Mutating a nanobody against barrier-to-autointegration factor

The target is barrier-to-autointegration factor from ray-finned fish (Actinopterygii).

Target sequence: MSTTSRKYATFVSEPMLNKSVRAVPGVGDVLGRRLETRQHSQATNLLGVYLQTGRNQNKFCHWMNENCGANRQQASRSFKAMSEWSDQNL

Starting nanobody, numbered sequentially along its chain: EVQLQASGGGFVQPGGSLRLSCAASGYIGSTKVIGWFRQAPGKEREFVSAIINLQGTFTYYADSVKGRFTISRDNSKNTVYLQMNSLRAEDTATYYCAPKLGLGILDSEEGYGYWGQGTQVTVSS

Co-folded model of the target and the binder:
């Protein structure tokens, strides 16, 4: 098991407040840096995207690809984490 | 606990606008999610919009109203608003607002409480 699996479990089980966007599963150093330059430095900024794209995986993944170059696997992981966190906390 | 009361409904022609108000009986600043739902005669209650207070304000809309409706919050007046523009006949319904109190998906009525009387919106030519 990789640190990615622990990252996912940690993210969905903890409060999102004050977490870096780099704490979001699927977002490592490269994607995180790109998101930071686009005013999306906080995990809650990606929660905003998740909501704005209608909680729709295809639309969310498209946004991630267009705005930070995420591939489908990376974006889907971020989507699933946001969905699970949202269902448990909102 | 917070109790919410919807008001501001009325009769309007297609293409018109209305602003609904959702007034709280208590402080709403600690309420994380407040949602608007609507129910047309003979239909199930359906989600319209939600406003989320979490490190900032986030909004979420049903596809059928996105781009036409705007949800907002004024904590100084203890009120949530639903600005409805470009109204259509299919928007005719009783509109309800409610806080999310428990478990459930954001756009499902499960977990929302207090379904008071609502406010009637009628869009007809």
């Amino acid at each position: 098991m990789s640190t990615t699996s622990r990252k996912y479990a940690t993210f969905v089980s903890e409060p999102m407040l004050n977490k870096s966007v780099r704490a979001v599963p699927g977002v490592g150093d490269v994607l995180g840096r790109r998101l930071e330059t686009r005013q999306h430095s906080q995990a809650t900024n990606l929660l905003g995207v998740y909501l704005q794209t209608g909680r729709n995986q295809n639309k969310f993944c498209h946004w991630m690809n267009e705005n930070c170059g995420a591939n489908r696997q990376q974006a889907s992981r971020s989507f699933k984490a946001m969905s699970e966190w949202s269902d448990q906390n909102l | 606990e917070v109790q919410l009361q919807a008001s501001g409904g009325g009769f309007v022609q297609p293409g018109g606008s209305l602003r609904l108000s959702c007034a709280a009986s208590g402080y709403i600043g600690s309420t994380k999610v407040i949602g608007w739902f609507r129910q047309a005669p003979g239909k199930e209650r359906e989600f319209v919009s939600a406003i989320i207070n979490l490190q900032g304000t986030f909004t979420y809309y049903a596809d059928s109203v996105k781009g036409r409706f705007t949800i907002s919050r004024d904590n100084s007046k203890n009120t949530v608003y639903l600005q409805m523009n470009s109204l259509r006949a299919e928007d005719t319904a009783t509109y309800y607002c409610a806080p999310k109190l428990g478990l459930g998906i954001l756009d499902s009525e499960e977990g929302y409480g207090y379904w008071g009387q609502g406010t009637q919106v009628t869009v007809s030519s």

Every structure and binding effect described here is a computer prediction, not a measurement.

The first design makes the mutation L54I in the binder's CDR2, where Leu54 packs against the target's Trp85. Compared with the parent (the best design so far, here the starting nanobody), is the prediction a gain, a loss or a wash?

Result: A large predicted loss, with no reliable bound structure. Isoleucine is as hydrophobic as leucine but branches closer to the backbone, so shape probably matters beside Trp85.

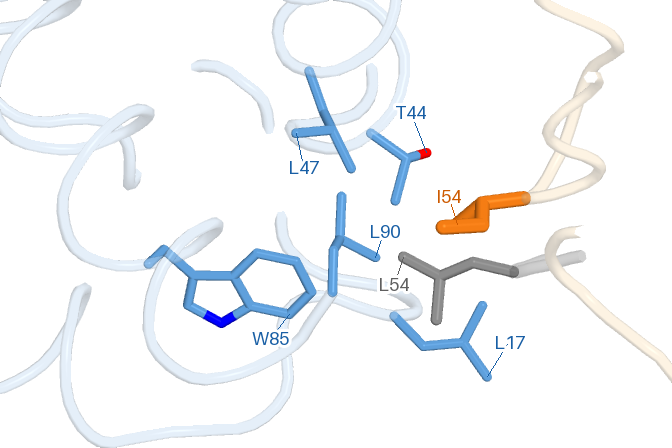
L54I beside target Leu17, Trp85 and Leu90, with the old side chain gray, the new one orange and target residues blue. Each close-up shows one of several predicted models, with close polar atoms joined by dashes; the text counts only contacts that most of the models share.

In CDR1, the binder's Lys32 hydrogen-bonds to the backbone of target Asn89 and lies against Leu90. Would K32S be expected to bind less well than the parent?

Result: Yes, much less well, and its predicted placement is uncertain. Serine is probably too short to reach the end of the target chain, a contact this parent may depend on.

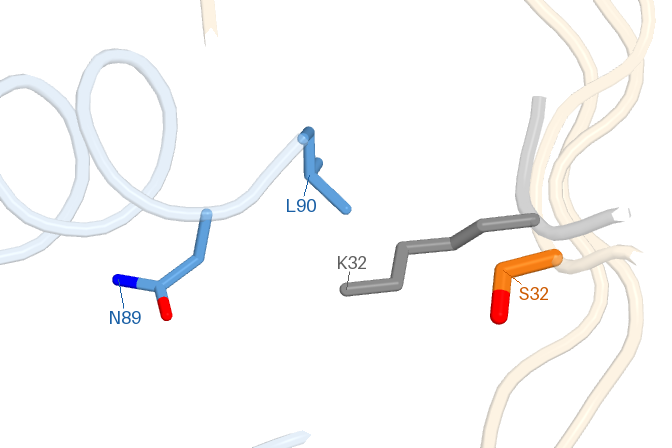
K32S with target Asn89 and Leu90.

The binder's Ile52, in CDR2, only grazes target Leu51 and Leu90. True or false: I52Y boosts predicted affinity.

Result: False; predicted affinity falls sharply, and no convincing complex emerges. Light contact need not mean spare room, and a tyrosine ring may crowd the two leucines.

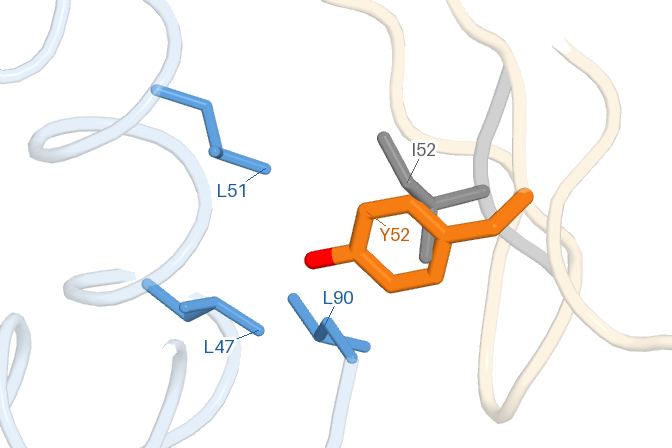
I52Y overlaid on the parent's pose, with target Leu47, Leu51 and Leu90.

Phe58, in the binder's CDR2, rests on Thr44, Gly48 and Leu51 of a target helix. Is F58Y bad news for predicted binding?

Result: Yes, modelled binding suffers badly, and the docking becomes unreliable. Tyrosine adds only a hydroxyl, but that polar group may be awkward to accommodate where the ring lies against the helix.

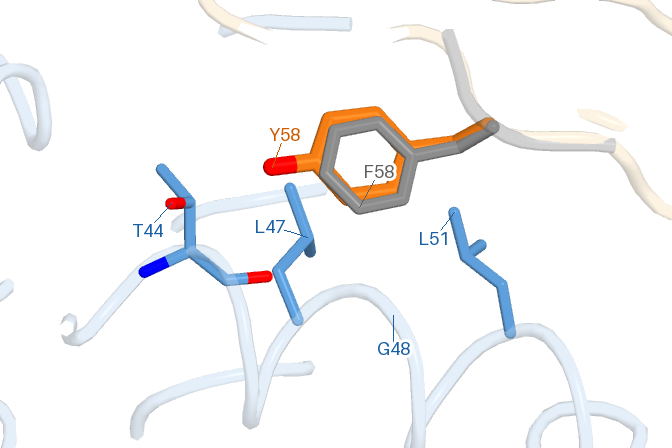
F58Y overlaid on the parent's pose, with target Thr44, Leu47, Gly48 and Leu51.

The binder's Gln55, in CDR2, packs against Leu17 in a target loop. Is it correct to say that Q55D outperforms the parent in predicted binding?

Result: Incorrect; it is predicted to do far worse, with no dependable binding position. Aspartate is shorter and charged, and probably makes a poor substitute for a long, neutral side chain beside leucine.

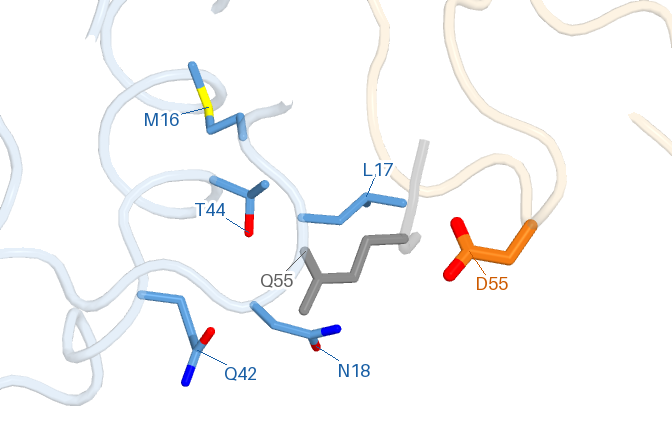
Q55D overlaid on the parent's pose, with target Leu17 and its neighbours Met16 and Asn18.

Ile105, in the binder's CDR3, brushes target Arg55 and Asp87. A quick check on I105W: predicted gain, loss or wash?

Result: A heavy predicted loss, and the complex cannot be modelled with confidence. Tryptophan's bulk may disturb the loop, although such faint original contacts leave the cause unclear.

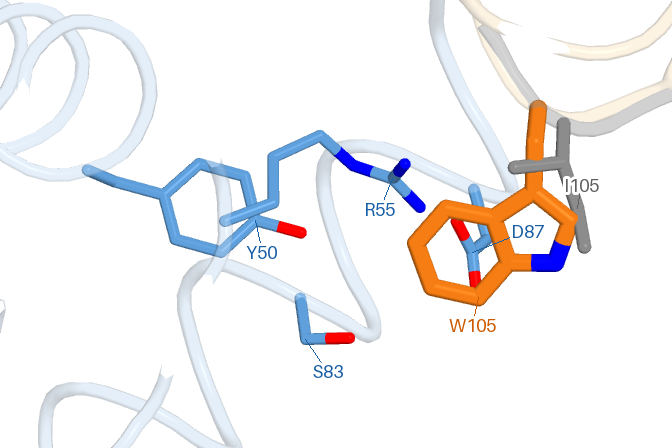
I105W overlaid on the parent's pose, with target Tyr50, Arg55, Ser83 and Asp87.

The binder's Leu106, also in CDR3, makes only slight contact with target Leu51. Would L106Q be expected to bind less well than the parent?

Result: Yes, predicted binding is far weaker, with no clear docking arrangement. A polar amide may be unwelcome beside the target's leucine, or Leu106 may help hold its own loop in shape.

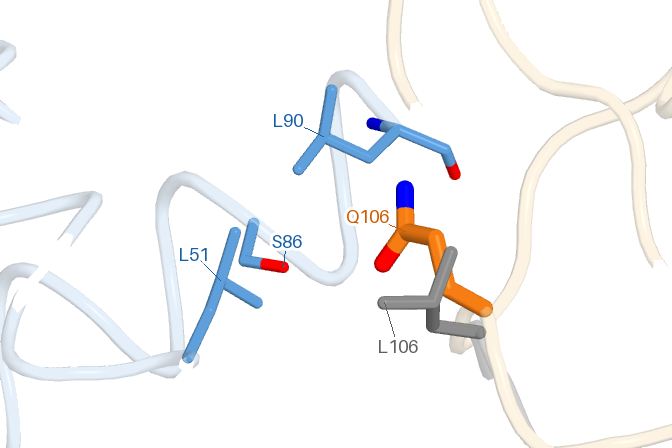
L106Q overlaid on the parent's pose, with target Leu51, Ser86 and Leu90.

F58W replaces the binder's CDR2 phenylalanine that covers target Thr44, Gly48 and Leu51. True or false: this raises predicted affinity.

Result: False; computed affinity drops steeply, and no trustworthy complex forms. Gly48 has no side chain, which presumably leaves a shallow hollow that fits a phenyl ring better than tryptophan's fused rings.

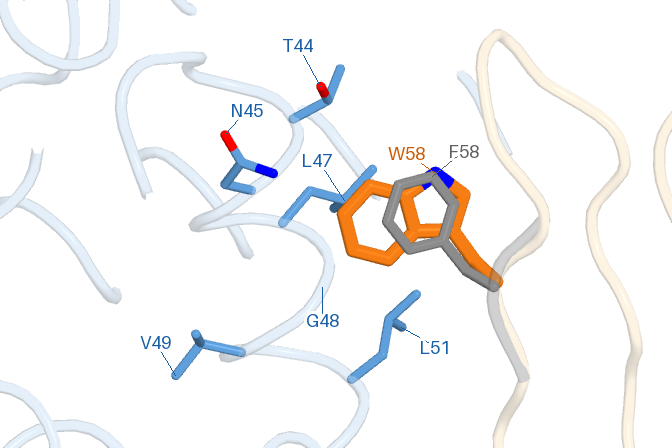
F58W overlaid on the parent's pose, with target Thr44, Gly48, Leu51 and nearby residues.

Leu103, in the binder's CDR3, has no consistent contact with the target. Is L103K bad news for predicted binding?

Result: No, good news: predicted binding rises. Lys103 packs against target Gln88, and the binder's Gly104 gains a backbone-to-backbone hydrogen bond with target Asp87. Lysine's long chain and charged tip probably suit this polar helix end better than leucine, letting the loop settle closer. L103K is carried forward into the new parent.

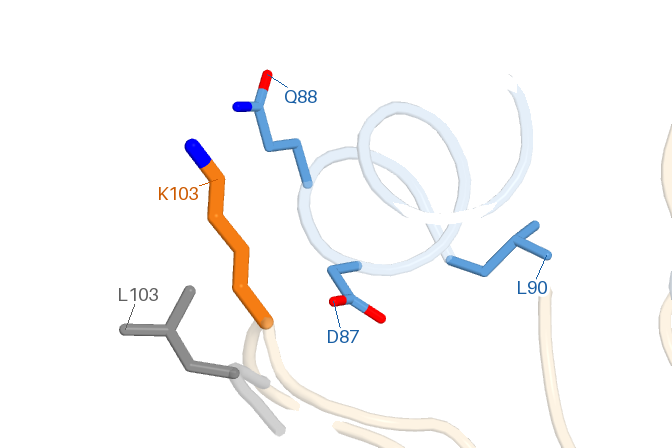
L103K with target Asp87, Gln88 and Leu90.

The binder's Gly104, in CDR3, now hydrogen-bonds through its backbone to target Asp87. Is it correct that G104L outperforms the parent in predicted binding?

Result: Incorrect; it underperforms by a wide margin in the prediction. The hydrogen bond disappears, Leu104 merely skims target Ser86, Asp87, Gln88 and Leu90, and the binder's Tyr60 loses its packing on target Leu51. A side chain here probably prevents the close backbone approach that glycine allows.

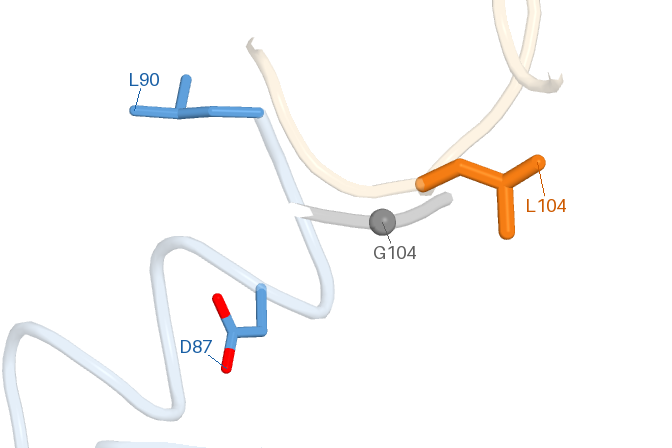
G104L with target Asp87 and Leu90.

Gly56, in the binder's CDR2, makes no lasting contact with the target. For G56I, is the prediction a gain, a loss or a wash?

Result: A predicted gain. Ile56 lightly touches target Leu17 and Thr44, while the binder's Phe58 extends its packing to target Leu47 and Lys32 stops packing on target Leu90. Isoleucine may stiffen CDR2 and seat the ring better, helping more indirectly than through its own contacts. The parent now carries L103K and G56I.

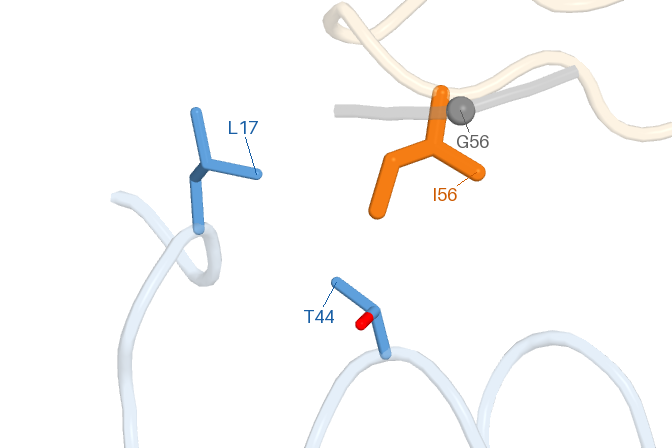
G56I with target Leu17 and Thr44.

The binder's Phe58 now lies across target Thr44, Leu47, Gly48 and Leu51. Would F58N be expected to bind less well than the parent?

Result: Yes, far less well, and the prediction finds no secure placement. Small, polar asparagine probably cannot cover this largely nonpolar helix face as the ring does.

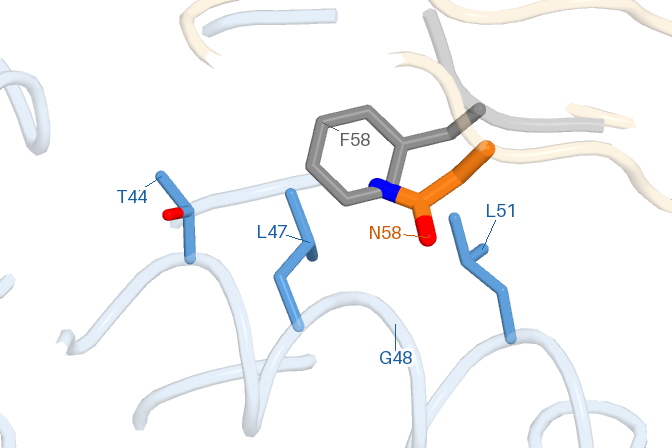
F58N with target Thr44, Leu47, Gly48 and Leu51.

G104N replaces the binder's CDR3 glycine whose backbone bonds to target Asp87. True or false: it boosts predicted affinity.

Result: False; predicted affinity goes down, though less severely than with leucine. Asn104 loses the hydrogen bond and only brushes target Asp87 and Leu90. Polar and hydrophobic replacements both cost the bond, suggesting that glycine's small size or flexibility is what counts.

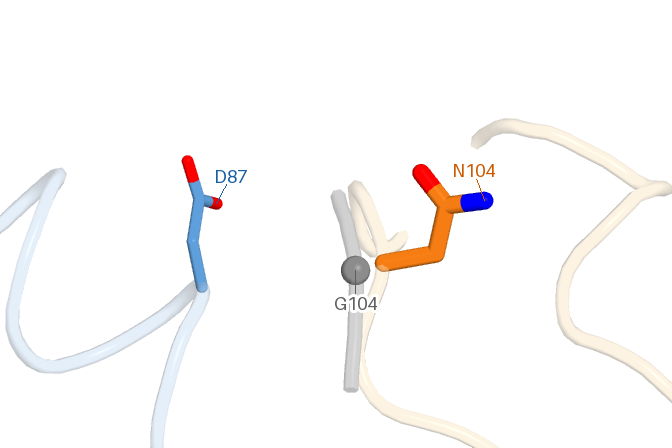
G104N with target Asp87.

Q55L replaces the binder's CDR2 glutamine that rests against target Leu17. Is this bad news for predicted binding?

Result: Yes, computed binding suffers greatly, and the binder's position becomes uncertain. Pairing two leucines sounds reasonable, and the contacts do not explain the loss. Since aspartate also fares poorly, glutamine's combination of length and a neutral polar tip may matter.

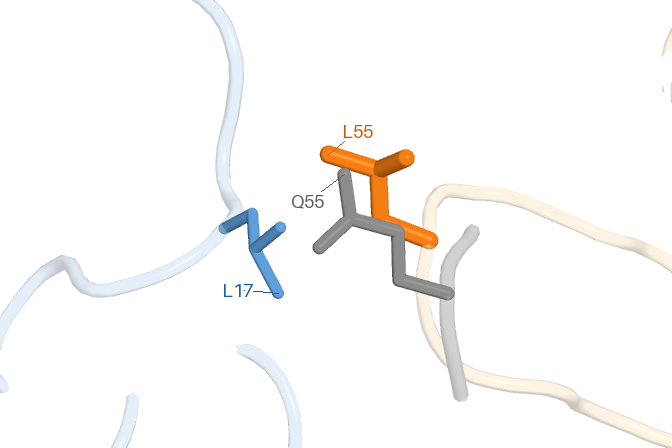
Q55L with target Leu17.

Asp107, in the binder's CDR3, forms a salt bridge with target Arg55. Is it correct to say that D107G outperforms the parent in predicted binding?

Result: Incorrect; it is predicted to fall far behind, without a credible bound structure. Glycine removes the negative charge that pairs with the arginine and may also loosen the loop.

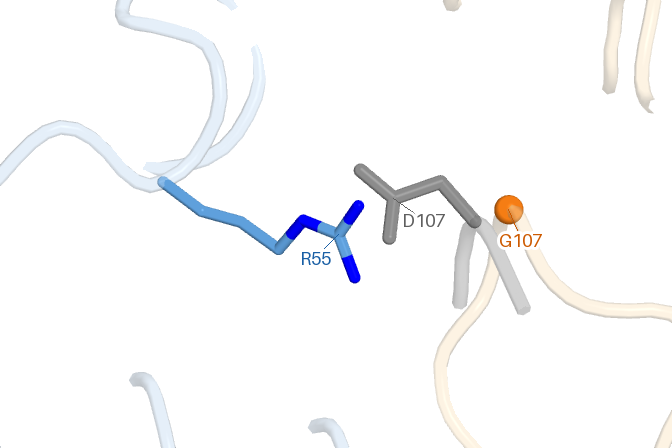
D107G with target Arg55.

F58Y is now made in the parent carrying L103K and G56I, where the binder's Phe58 packs on target Thr44, Leu47, Gly48 and Leu51. Predicted gain, loss or wash?

Result: A predicted loss, though milder than in the starting nanobody. Tyr58 keeps the packing and adds a hydrogen bond to the backbone of target Thr44. That bond may not repay the cost of pulling the hydroxyl out of water, so an added contact does not guarantee an improvement.

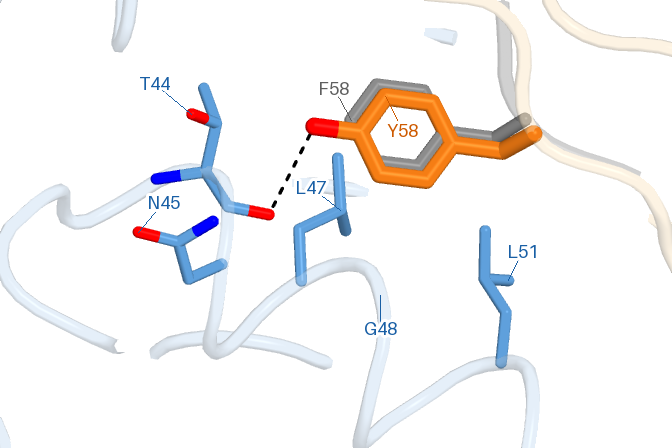
F58Y with target Thr44, Asn45, Leu47, Gly48 and Leu51.

Gly102, in the binder's CDR3, has only glancing contact with target Leu90. Would G102K be expected to bind less well than the parent?

Result: No, it is predicted to bind better. Lys102 itself still only grazes Leu90, but the binder's Lys103 gains packing on target Asn89 and Leu90, and its Leu106 also packs on Leu90. The binder's Lys32 gives up its hydrogen bond to target Asn89. Replacing glycine probably reshapes CDR3 so that it takes over this grip from CDR1. G102K joins L103K and G56I in the parent.

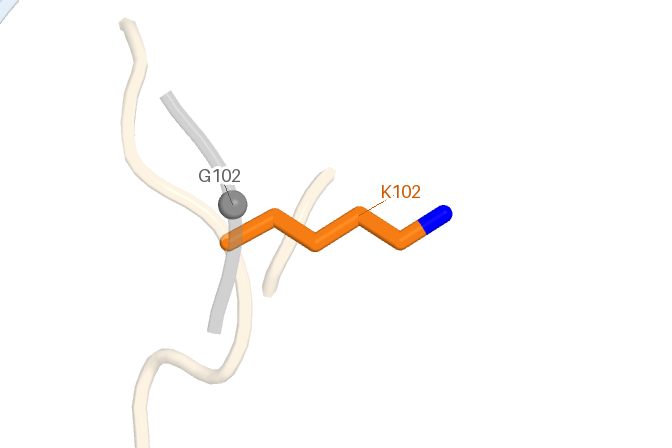
G102K, with no target residue close enough to be drawn.

Glu109, in the binder's CDR3, has no persistent contact with the target. True or false: E109A raises predicted affinity.

Result: False; predicted affinity stays about level. Ala109 makes no regular contact either, so this position probably contributes little to the interface. The mutation is not carried forward.

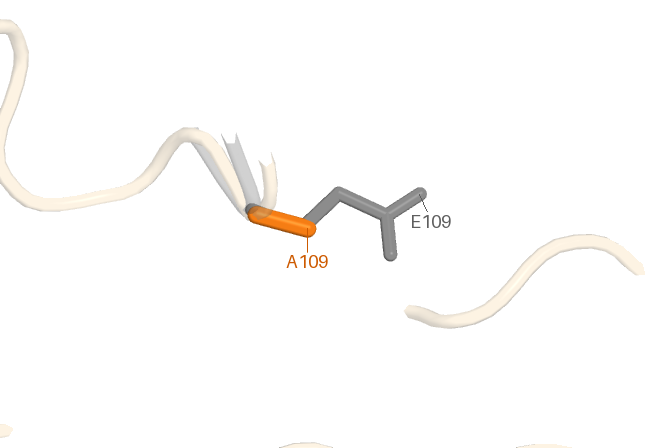
E109A, with no target residue close enough to be drawn.

The best design overall combines G56I, G102K and L103K. It is predicted to bind far better than the starting nanobody, and its interface is modelled with confidence.

Its sequence is: EVQLQASGGGFVQPGGSLRLSCAASGYIGSTKVIGWFRQAPGKEREFVSAIINLQITFTYYADSVKGRFTISRDNSKNTVYLQMNSLRAEDTATYYCAPKLKKGILDSEEGYGYWGQGTQVTVSS

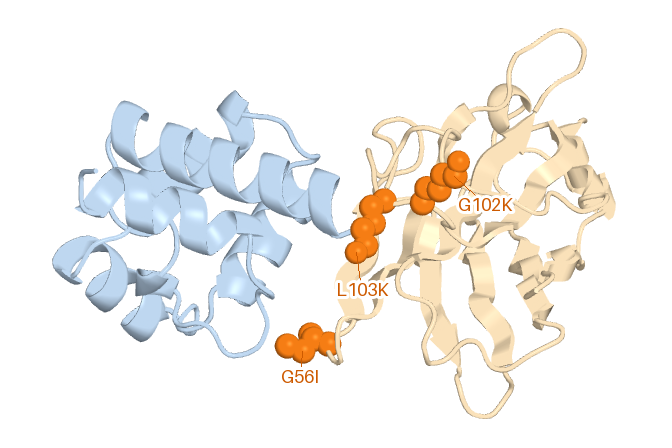
The whole final complex, with the target pale blue, the binder pale orange and side chains that differ from the start shown as orange spheres.

On the target's helix face from Thr44 to Leu51, the predictions favor a plain phenyl ring at binder position 58, over tyrosine, tryptophan or asparagine. Around it they favor aliphatic side chains of particular shapes: Ile52 against target Leu51 and Leu90, Leu54 against target Trp85 and Leu90, and isoleucine over glycine at 56. Beside target Leu17, they prefer the binder's Gln55 to aspartate or leucine.

At the end of the target chain, the predictions favor surrounding Leu90 with nonpolar groups, from the binder's Val33 and Leu106 and the long side chains of Lys100 and Lys103. Lys100 also hydrogen-bonds to that residue's backbone. Lysine is preferred at both 102 and 103, and glycine at 104, where the backbone bonds to target Asp87. Target Arg55 is best met by the binder's acidic Asp107. The binder's framework contributes too, with Tyr60 on target Leu51, Gly54 and Arg55, and Lys66 bonding to the backbone of target Gln52, though neither of these, nor Val33 or Lys100, is tested by mutation.

The predictions disfavor large aromatics at binder positions 52 and 105, a polar replacement for Leu106, side chains at 104 and removal of the salt bridge. Shortening Lys32 is also costly in the starting nanobody, although its contacts later fade. What they favor overall is keeping the established side chains intact while adjusting neighbouring loop positions that have little contact of their own.